The target is a type II toxin-antitoxin system RelE/ParE family toxin from Phyllobacteriaceae.

Target sequence: MKLVFLASTKPDLEWFRTYYEKIFPEGAGAARRQYVKAIDNIVFNPYIGRQVGMEGLRKFPVRKTPFAIVYEVFDDRVEIIRIWDQRADPELLELHEEAAVLE

Starting nanobody, numbered sequentially: QVQLVESGGGLVQAGGSLRLSCAASGFTISTHSMYWYRQAPGKEREWVAAINSSGDSTRYADSVKGRFTISRDNAKNTVYLQMNSLKPEDTAVYYCNVLRILWYDSNPDYWGQGTQVTVSA

Computed backbone of the complex, before any changes:
């Protein structure tokens, strides 16, 4: 199973990093470990997340953080679409057809 | 530096058993799923077994279900493959594998050097 991050994740990951560097630095190490566990769990079992919205879209929480991983499952890969701050305005959770593969 | 080192391979008669070990260094396996693959001569490398980070879920290729058991010992930073009821078609180099989840889109794939398993009729 191939793991792919869409370009839409770049601003999300920058916000995740900034949040734990500036706003809640005492939680940064634990949050990174939980992020790693969340992605690893998705790769191990892509159907672990809750189905949301459109078919094939799933959401899986980063434990003990306000963030969740929004991803899509394909036959040969998992695409990470957002690392979503669940406190943000839901309208900002946009799923674009033009998402690019990060490499 | 991340390293995976397999051991425990050898020559065994059909119907026999072997236990492979994969010792990891340069990271703790406790946050990552671990995988076994194998490659027979002239064939593509194929997935064999997987175990999640907590060890409470395992997955197997159909060709080895019921014969092989993957396990982990996080305290020793080691993954095991118990291979029972071995068949000549299990003859291959066996590889330990991890996909390390890092901070961003750089998620490197690490492989051991492999250990040879040869099953004679």
């Amino acid at each position: 199973m191939k793991l792919v991050f869409l370009a839409s994740t770049k601003p999300d990951l920058e916000w995740f990093r900034t949040y734990y560097e500036k706003i809640f630095p005492e939680g940064a190490g634990a949050a990174r470990r939980q992020y790693v566990k969340a992605i690893d769990n998705i790769v191990f079992n892509p159907y672990i997340g809750r189905q949301v919205g459109m078919e094939g879209l799933r959401k899986f929480p980063v434990r003990k953080t306000p963030f969740a991983i929004v991803y899509e499952v394909f036959d040969d890969r998992v695409e990470i679409i957002r690392i979503w701050d669940q406190r943000a305005d839901p309208e900002l959770l946009e799923l674009h057809e033009e998402a690019a593969v990060l490499e | 530096q991340v390293q995976l080192v397999e051991s425990g391979g050898g020559l065994v008669q059909a119907g026999g058993s072997l236990r492979l070990s994969c010792a990891a260094s340069g990271f703790t396996i406790s946050t990552h799923s671990m995988y076994w693959y194998r490659q027979a001569p002239g064939k593509e490398r194929e997935w064999v077994a997987a175990i999640n980070s907590s060890g409470d879920s395992t997955r197997y290729a159909d060709s080895v279900k019921g014969r092989f058991t993957i396990s982990r010992d996080n305290a020793k930073n080691t993954v095991y493959l118990q291979m029972n009821s071995l068949k000549p078609e299990d003859t291959a180099v066996y590889y330990c594998n991890v996909l390390r989840i890092l901070w961003y889109d750089s998620n490197p794939d690490y492989w051991g050097q492999g250990t040879q398993v040869t099953v004679s009729a």

Every structure here is computed, and every gain, loss or tie is an estimate rather than a measurement.

Problem: What does Y104D+D105G in CDR3 do to the starting design?

Solution: The mutant is a better predicted binder and becomes the template for further changes. Position 104 stays peripheral and Gly105 gives up close packing with target Phe5, but binder Trp103 gains a backbone hydrogen bond to target Arg17. Glycine's flexibility may let the loop settle, though neither change is tested alone.

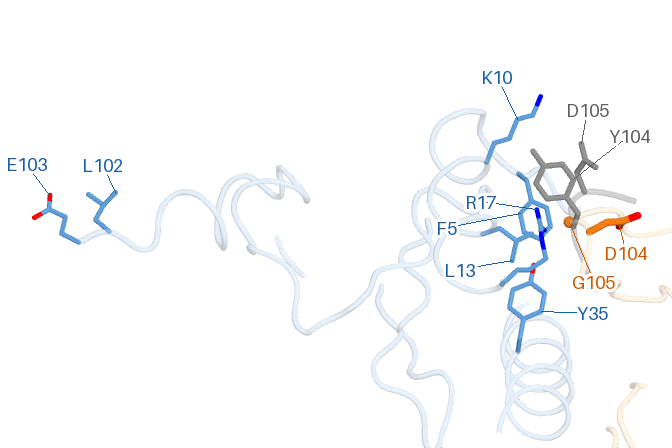
Y104D+D105G near target Phe5, Leu13 and Arg17, with old side chains gray, new ones orange and target residues blue. Here and below, any dashes link polar atoms that lie close in one sampled model; only those that persist from model to model count as bonds in the text.

Problem: How does S33D+I101E, in CDR1 and CDR3, fare?

Solution: It is predicted to bind far worse, with no reliable pose. In the template, Ser33 hydrogen-bonds to target Asp40, while Ile101 nestles against target Val36, Ile39 and Asp40. Either new carboxylate could repel that aspartate.

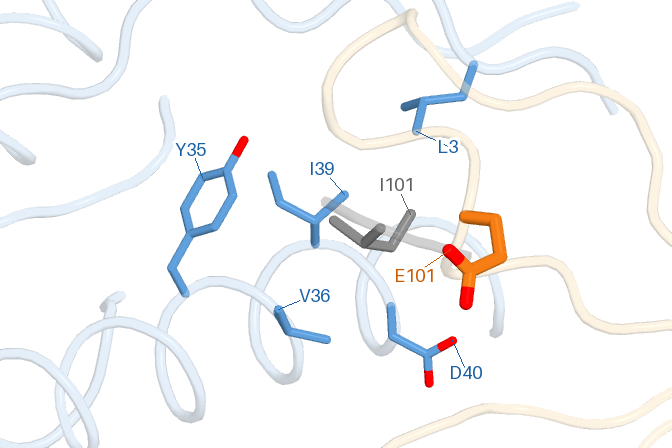
I101E laid onto the template's pose, near target Val36, Ile39 and Asp40.

Problem: What follows from I101M+D104N in CDR3?

Solution: The pair is predicted to weaken binding greatly. Met101 reaches target Leu3 but loses Val36, and binder Trp103 loses target Tyr35. Asn104, like the aspartate, only grazes the target. Isoleucine's branched shape may fit better, though either change could be responsible.

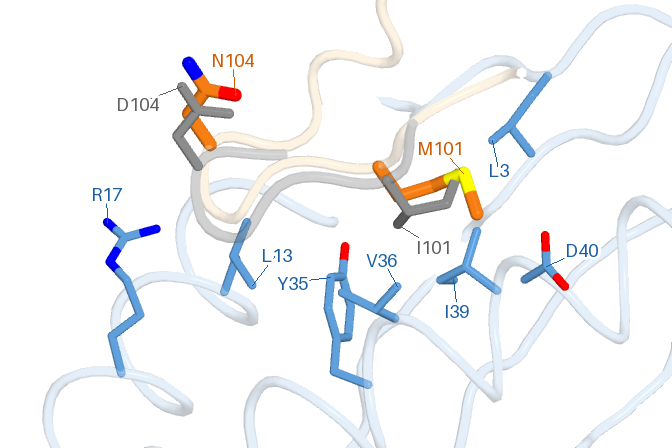
I101M+D104N near target Leu3, Arg17, Val36 and Ile39.

Problem: What about H32N+A50W, in CDR1 and CDR2?

Solution: This is a much poorer predicted binder, and its placement is uncertain. The template's His32 only brushes target Val36 and Asp40, whereas Ala50 sits against target Phe44. Tryptophan may be too bulky there, but its effect is not isolated.

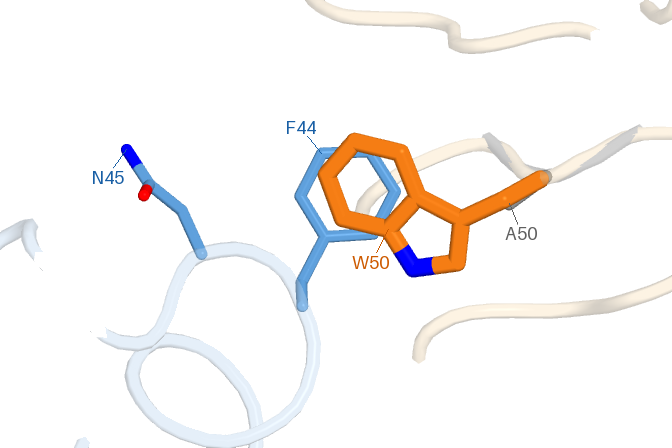
A50W laid onto the template's pose, near target Phe44 and Asn45.

Problem: What does H32Y do in CDR1?

Solution: Predicted binding is about the same, and the template stays. Tyr32 and binder Thr31 now rest against target Val36, and binder Ile101 adds target Tyr35. These extra contacts bring no evident advantage.

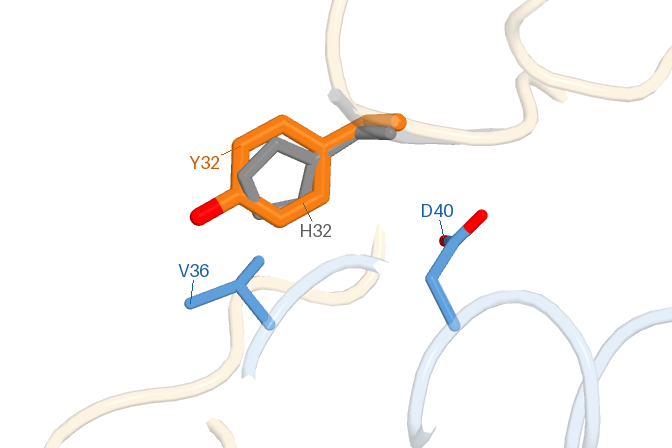
H32Y beside target Val36 and Asp40.

Problem: How does the complex respond to S33R+W103D, in CDR1 and CDR3?

Solution: The changes are predicted to destabilize it severely, leaving no dependable pose. The template's Trp103 lies among target Phe16, Arg17, Ala31, Arg32 and Tyr35, a broad surface that a small, charged aspartate cannot cover. Arginine could pair with target Asp40 in principle, but may not fit in Ser33's space.

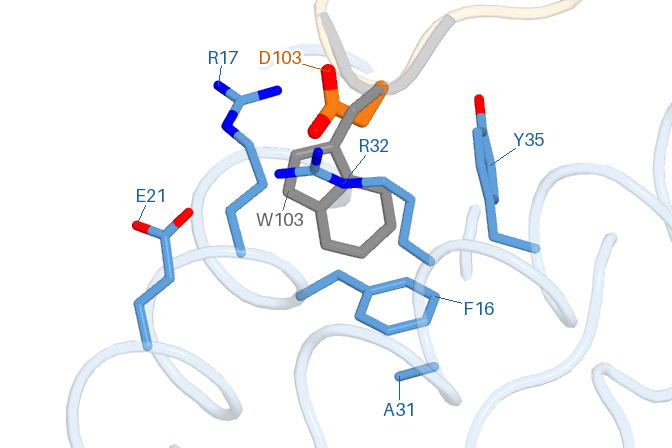
W103D laid onto the template's pose, near target Phe16, Arg17, Arg32 and Tyr35.

Problem: What is the effect of L102D in CDR3?

Solution: Predicted binding is essentially unchanged, so the template is kept. Leu102 only skims target Tyr35, whereas Asp102 forms a salt bridge with target Arg32, and binder Trp103 adds target Ala28. Binder Thr31 loses target Lys37, which may offset these gains.

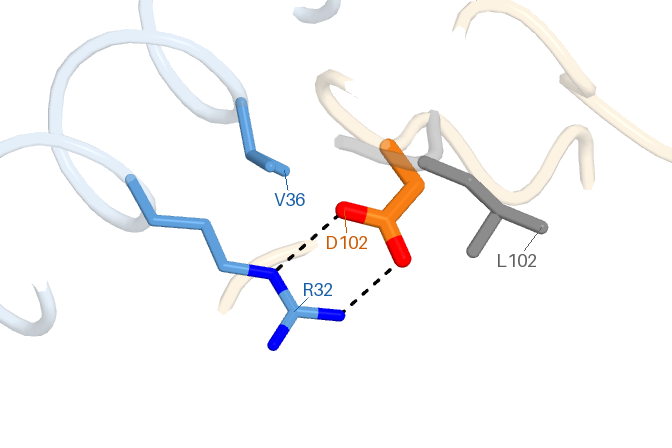
L102D near target Arg32 and Val36.

Problem: How does I51L+L99A, in CDR2 and CDR3, compare?

Solution: The mutant is predicted to bind worse. Position 51 remains at the fringe of target Phe44, while Ala99 loses leucine's hydrophobic contacts with target Leu3 and Val43, a plausible cause. Binder Thr31 also loses target Lys37. Gains elsewhere, including a hydrogen bond from binder Ser53 to target Asp40, do not compensate.

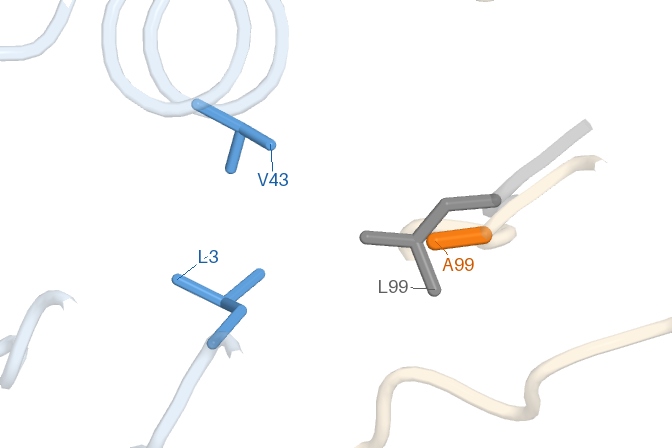
L99A near target Leu3 and Val43.

Problem: What comes of S54D+N107H, in CDR2 and CDR3?

Solution: The pair is predicted to strengthen binding, and this mutant becomes the template. Ser54 has no lasting contact, but Asp54 forms a salt bridge with target Lys37. His107 keeps asparagine's contact with target Leu3, hydrogen-bonds to its backbone and lays its ring against target Phe5. Either change, or both, may contribute.

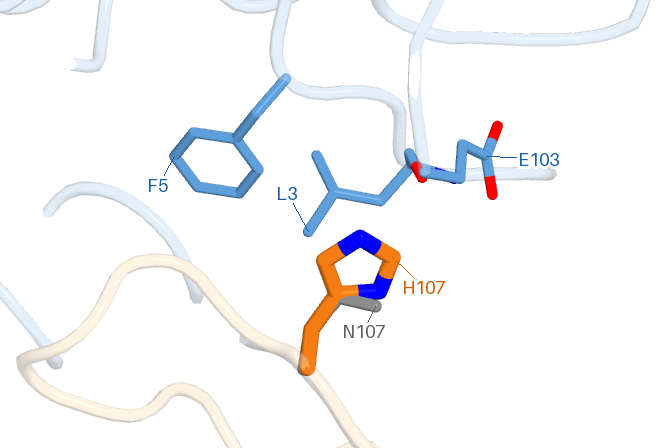
N107H beside target Leu3 and Phe5.

Problem: What does T31V+H32Y do in CDR1?

Solution: It leaves predicted binding roughly level, and the template stands. Val31 trades threonine's contacts with target Arg33 and Lys37 for hydrophobic Val36. Tyr32 meets Val36, as histidine does in this template, and binder Ile101 adds target Tyr35. This region seems to tolerate similarly shaped residues.

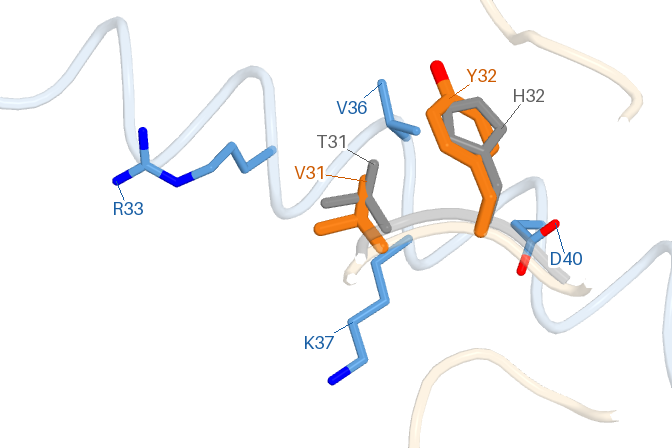
T31V+H32Y near target Arg33, Val36 and Lys37.

Problem: How does S33P+L102V, in CDR1 and CDR3, turn out?

Solution: It is predicted to diminish binding sharply, and no trustworthy pose emerges. Proline has neither the hydroxyl nor the backbone NH that serine can offer target Asp40. Since Leu102 hardly contacts the target, position 33 is the likelier cause.

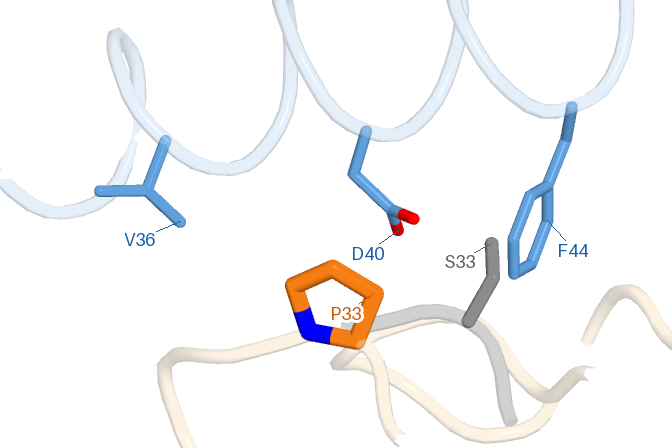
S33P near target Val36, Asp40 and Phe44.

Problem: What happens with D109P in CDR3?

Solution: The change is predicted to be neutral and is not carried forward. Neither aspartate nor proline makes lasting contact with the target, which may explain the indifference.

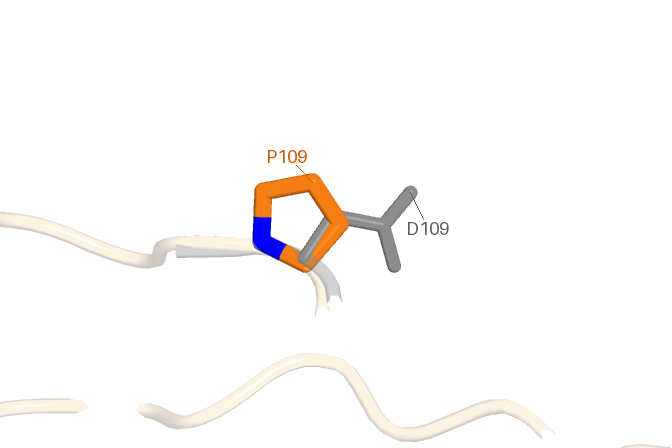
D109P, with no target residue close enough to be drawn.

Problem: What is the result of S33A+L99V, in CDR1 and CDR3?

Solution: The mutant is a poorer predicted binder. Ala33 keeps the backbone hydrogen bond to target Asp40 and the contact with Phe44, but lacks the side-chain hydrogen bond. Val99 no longer reaches target Leu3 or Val43, and binder Thr31 loses target Arg33. Both changes remove interactions, so the cost may be shared.

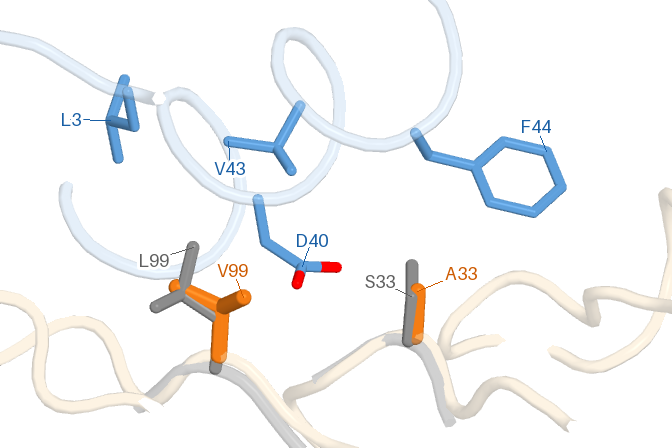
S33A+L99V near target Leu3, Asp40, Val43 and Phe44.

Problem: What does S33F do in CDR1?

Solution: It is predicted to bind far worse, without a credible pose. Phenylalanine removes the hydroxyl that bonds to target Asp40 and probably crowds the space beside target Phe44. As the only change, it shows that disturbing position 33 can be enough to undo the modelled complex.

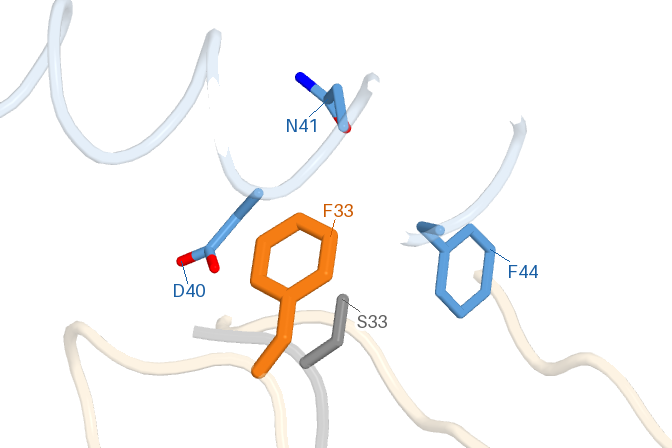
S33F near target Asp40, Asn41 and Phe44.

Problem: How does L102D fare on the template carrying Asp54 and His107?

Solution: Here it is predicted to boost binding, and the mutant becomes the template. Asp102 again replaces a marginal leucine contact with a salt bridge to target Arg32, and binder Trp103 again adds target Ala28. This time binder Thr31 keeps target Lys37, which may explain the difference.

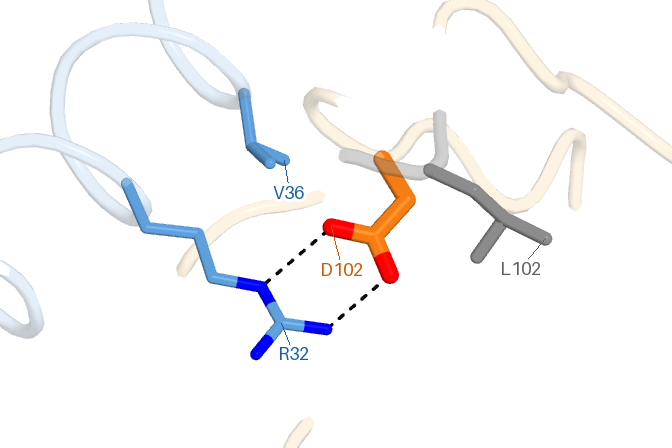
L102D near target Arg32 and Val36.

Problem: What about R59V+G105N, in CDR2 and CDR3?

Solution: The pair is predicted to weaken binding. Val59 still touches target Phe44 but cannot make arginine's hydrogen bond to its backbone. Asn105 gains packing with target Phe5 and a hydrogen bond to Thr9, while binder His32 loses target Val36. The lost interactions or reduced loop flexibility may outweigh the gains.

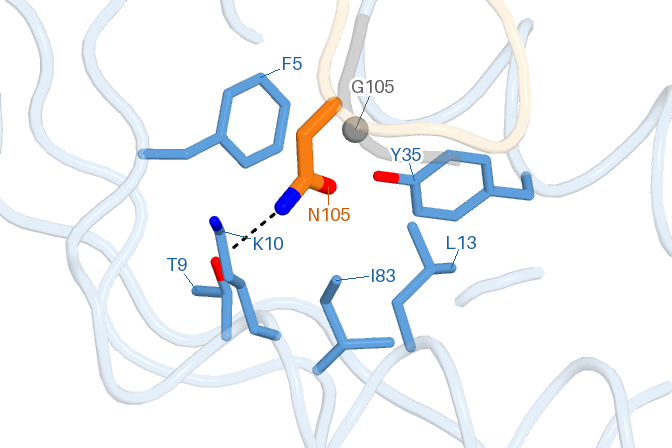
G105N near target Phe5, Thr9 and Leu13.

The best design overall carries S54D+L102D+Y104D+D105G+N107H. It is a far better predicted binder than the start, with a confidently modelled interface.

Final sequence: QVQLVESGGGLVQAGGSLRLSCAASGFTISTHSMYWYRQAPGKEREWVAAINSDGDSTRYADSVKGRFTISRDNAKNTVYLQMNSLKPEDTAVYYCNVLRIDWDGSHPDYWGQGTQVTVSA

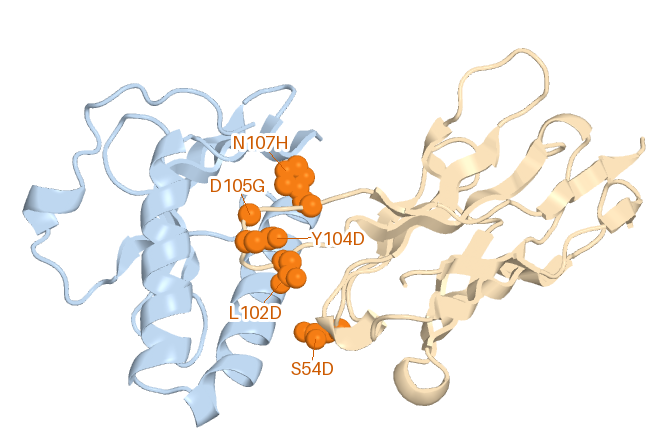
The final complex, with the target pale blue, the binder pale orange and the changed side chains as orange spheres.

The predictions favor a small hydrogen-bonding serine at binder position 33, facing target Asp40 and Phe44, with binder Asn52, Ser57 and Arg59 also gathered around Phe44. In CDR3 they favor hydrophobic contacts: Leu99 reaching target Val43, branched Ile101 against Val36 and Ile39, and the large ring of Trp103 among Phe16, Tyr20, Tyr35 and their neighbors.

Around this core, the preferred design places aspartates at 54 and 102 opposite target Lys37 and Arg32, and His107 against target Leu3 and Phe5. It also keeps Asp104 and a flexible Gly105. Of these, only Asp102 is tested alone, and its benefit depends on the template. Binder positions 31, 32 and 109 tolerate some variation.

The predictions argue most directly against bulk at binder position 33. Paired changes also caution against charge or proline there, a large residue at 50, a shorter side chain at 99, and replacing Arg59, Ile101 or Trp103.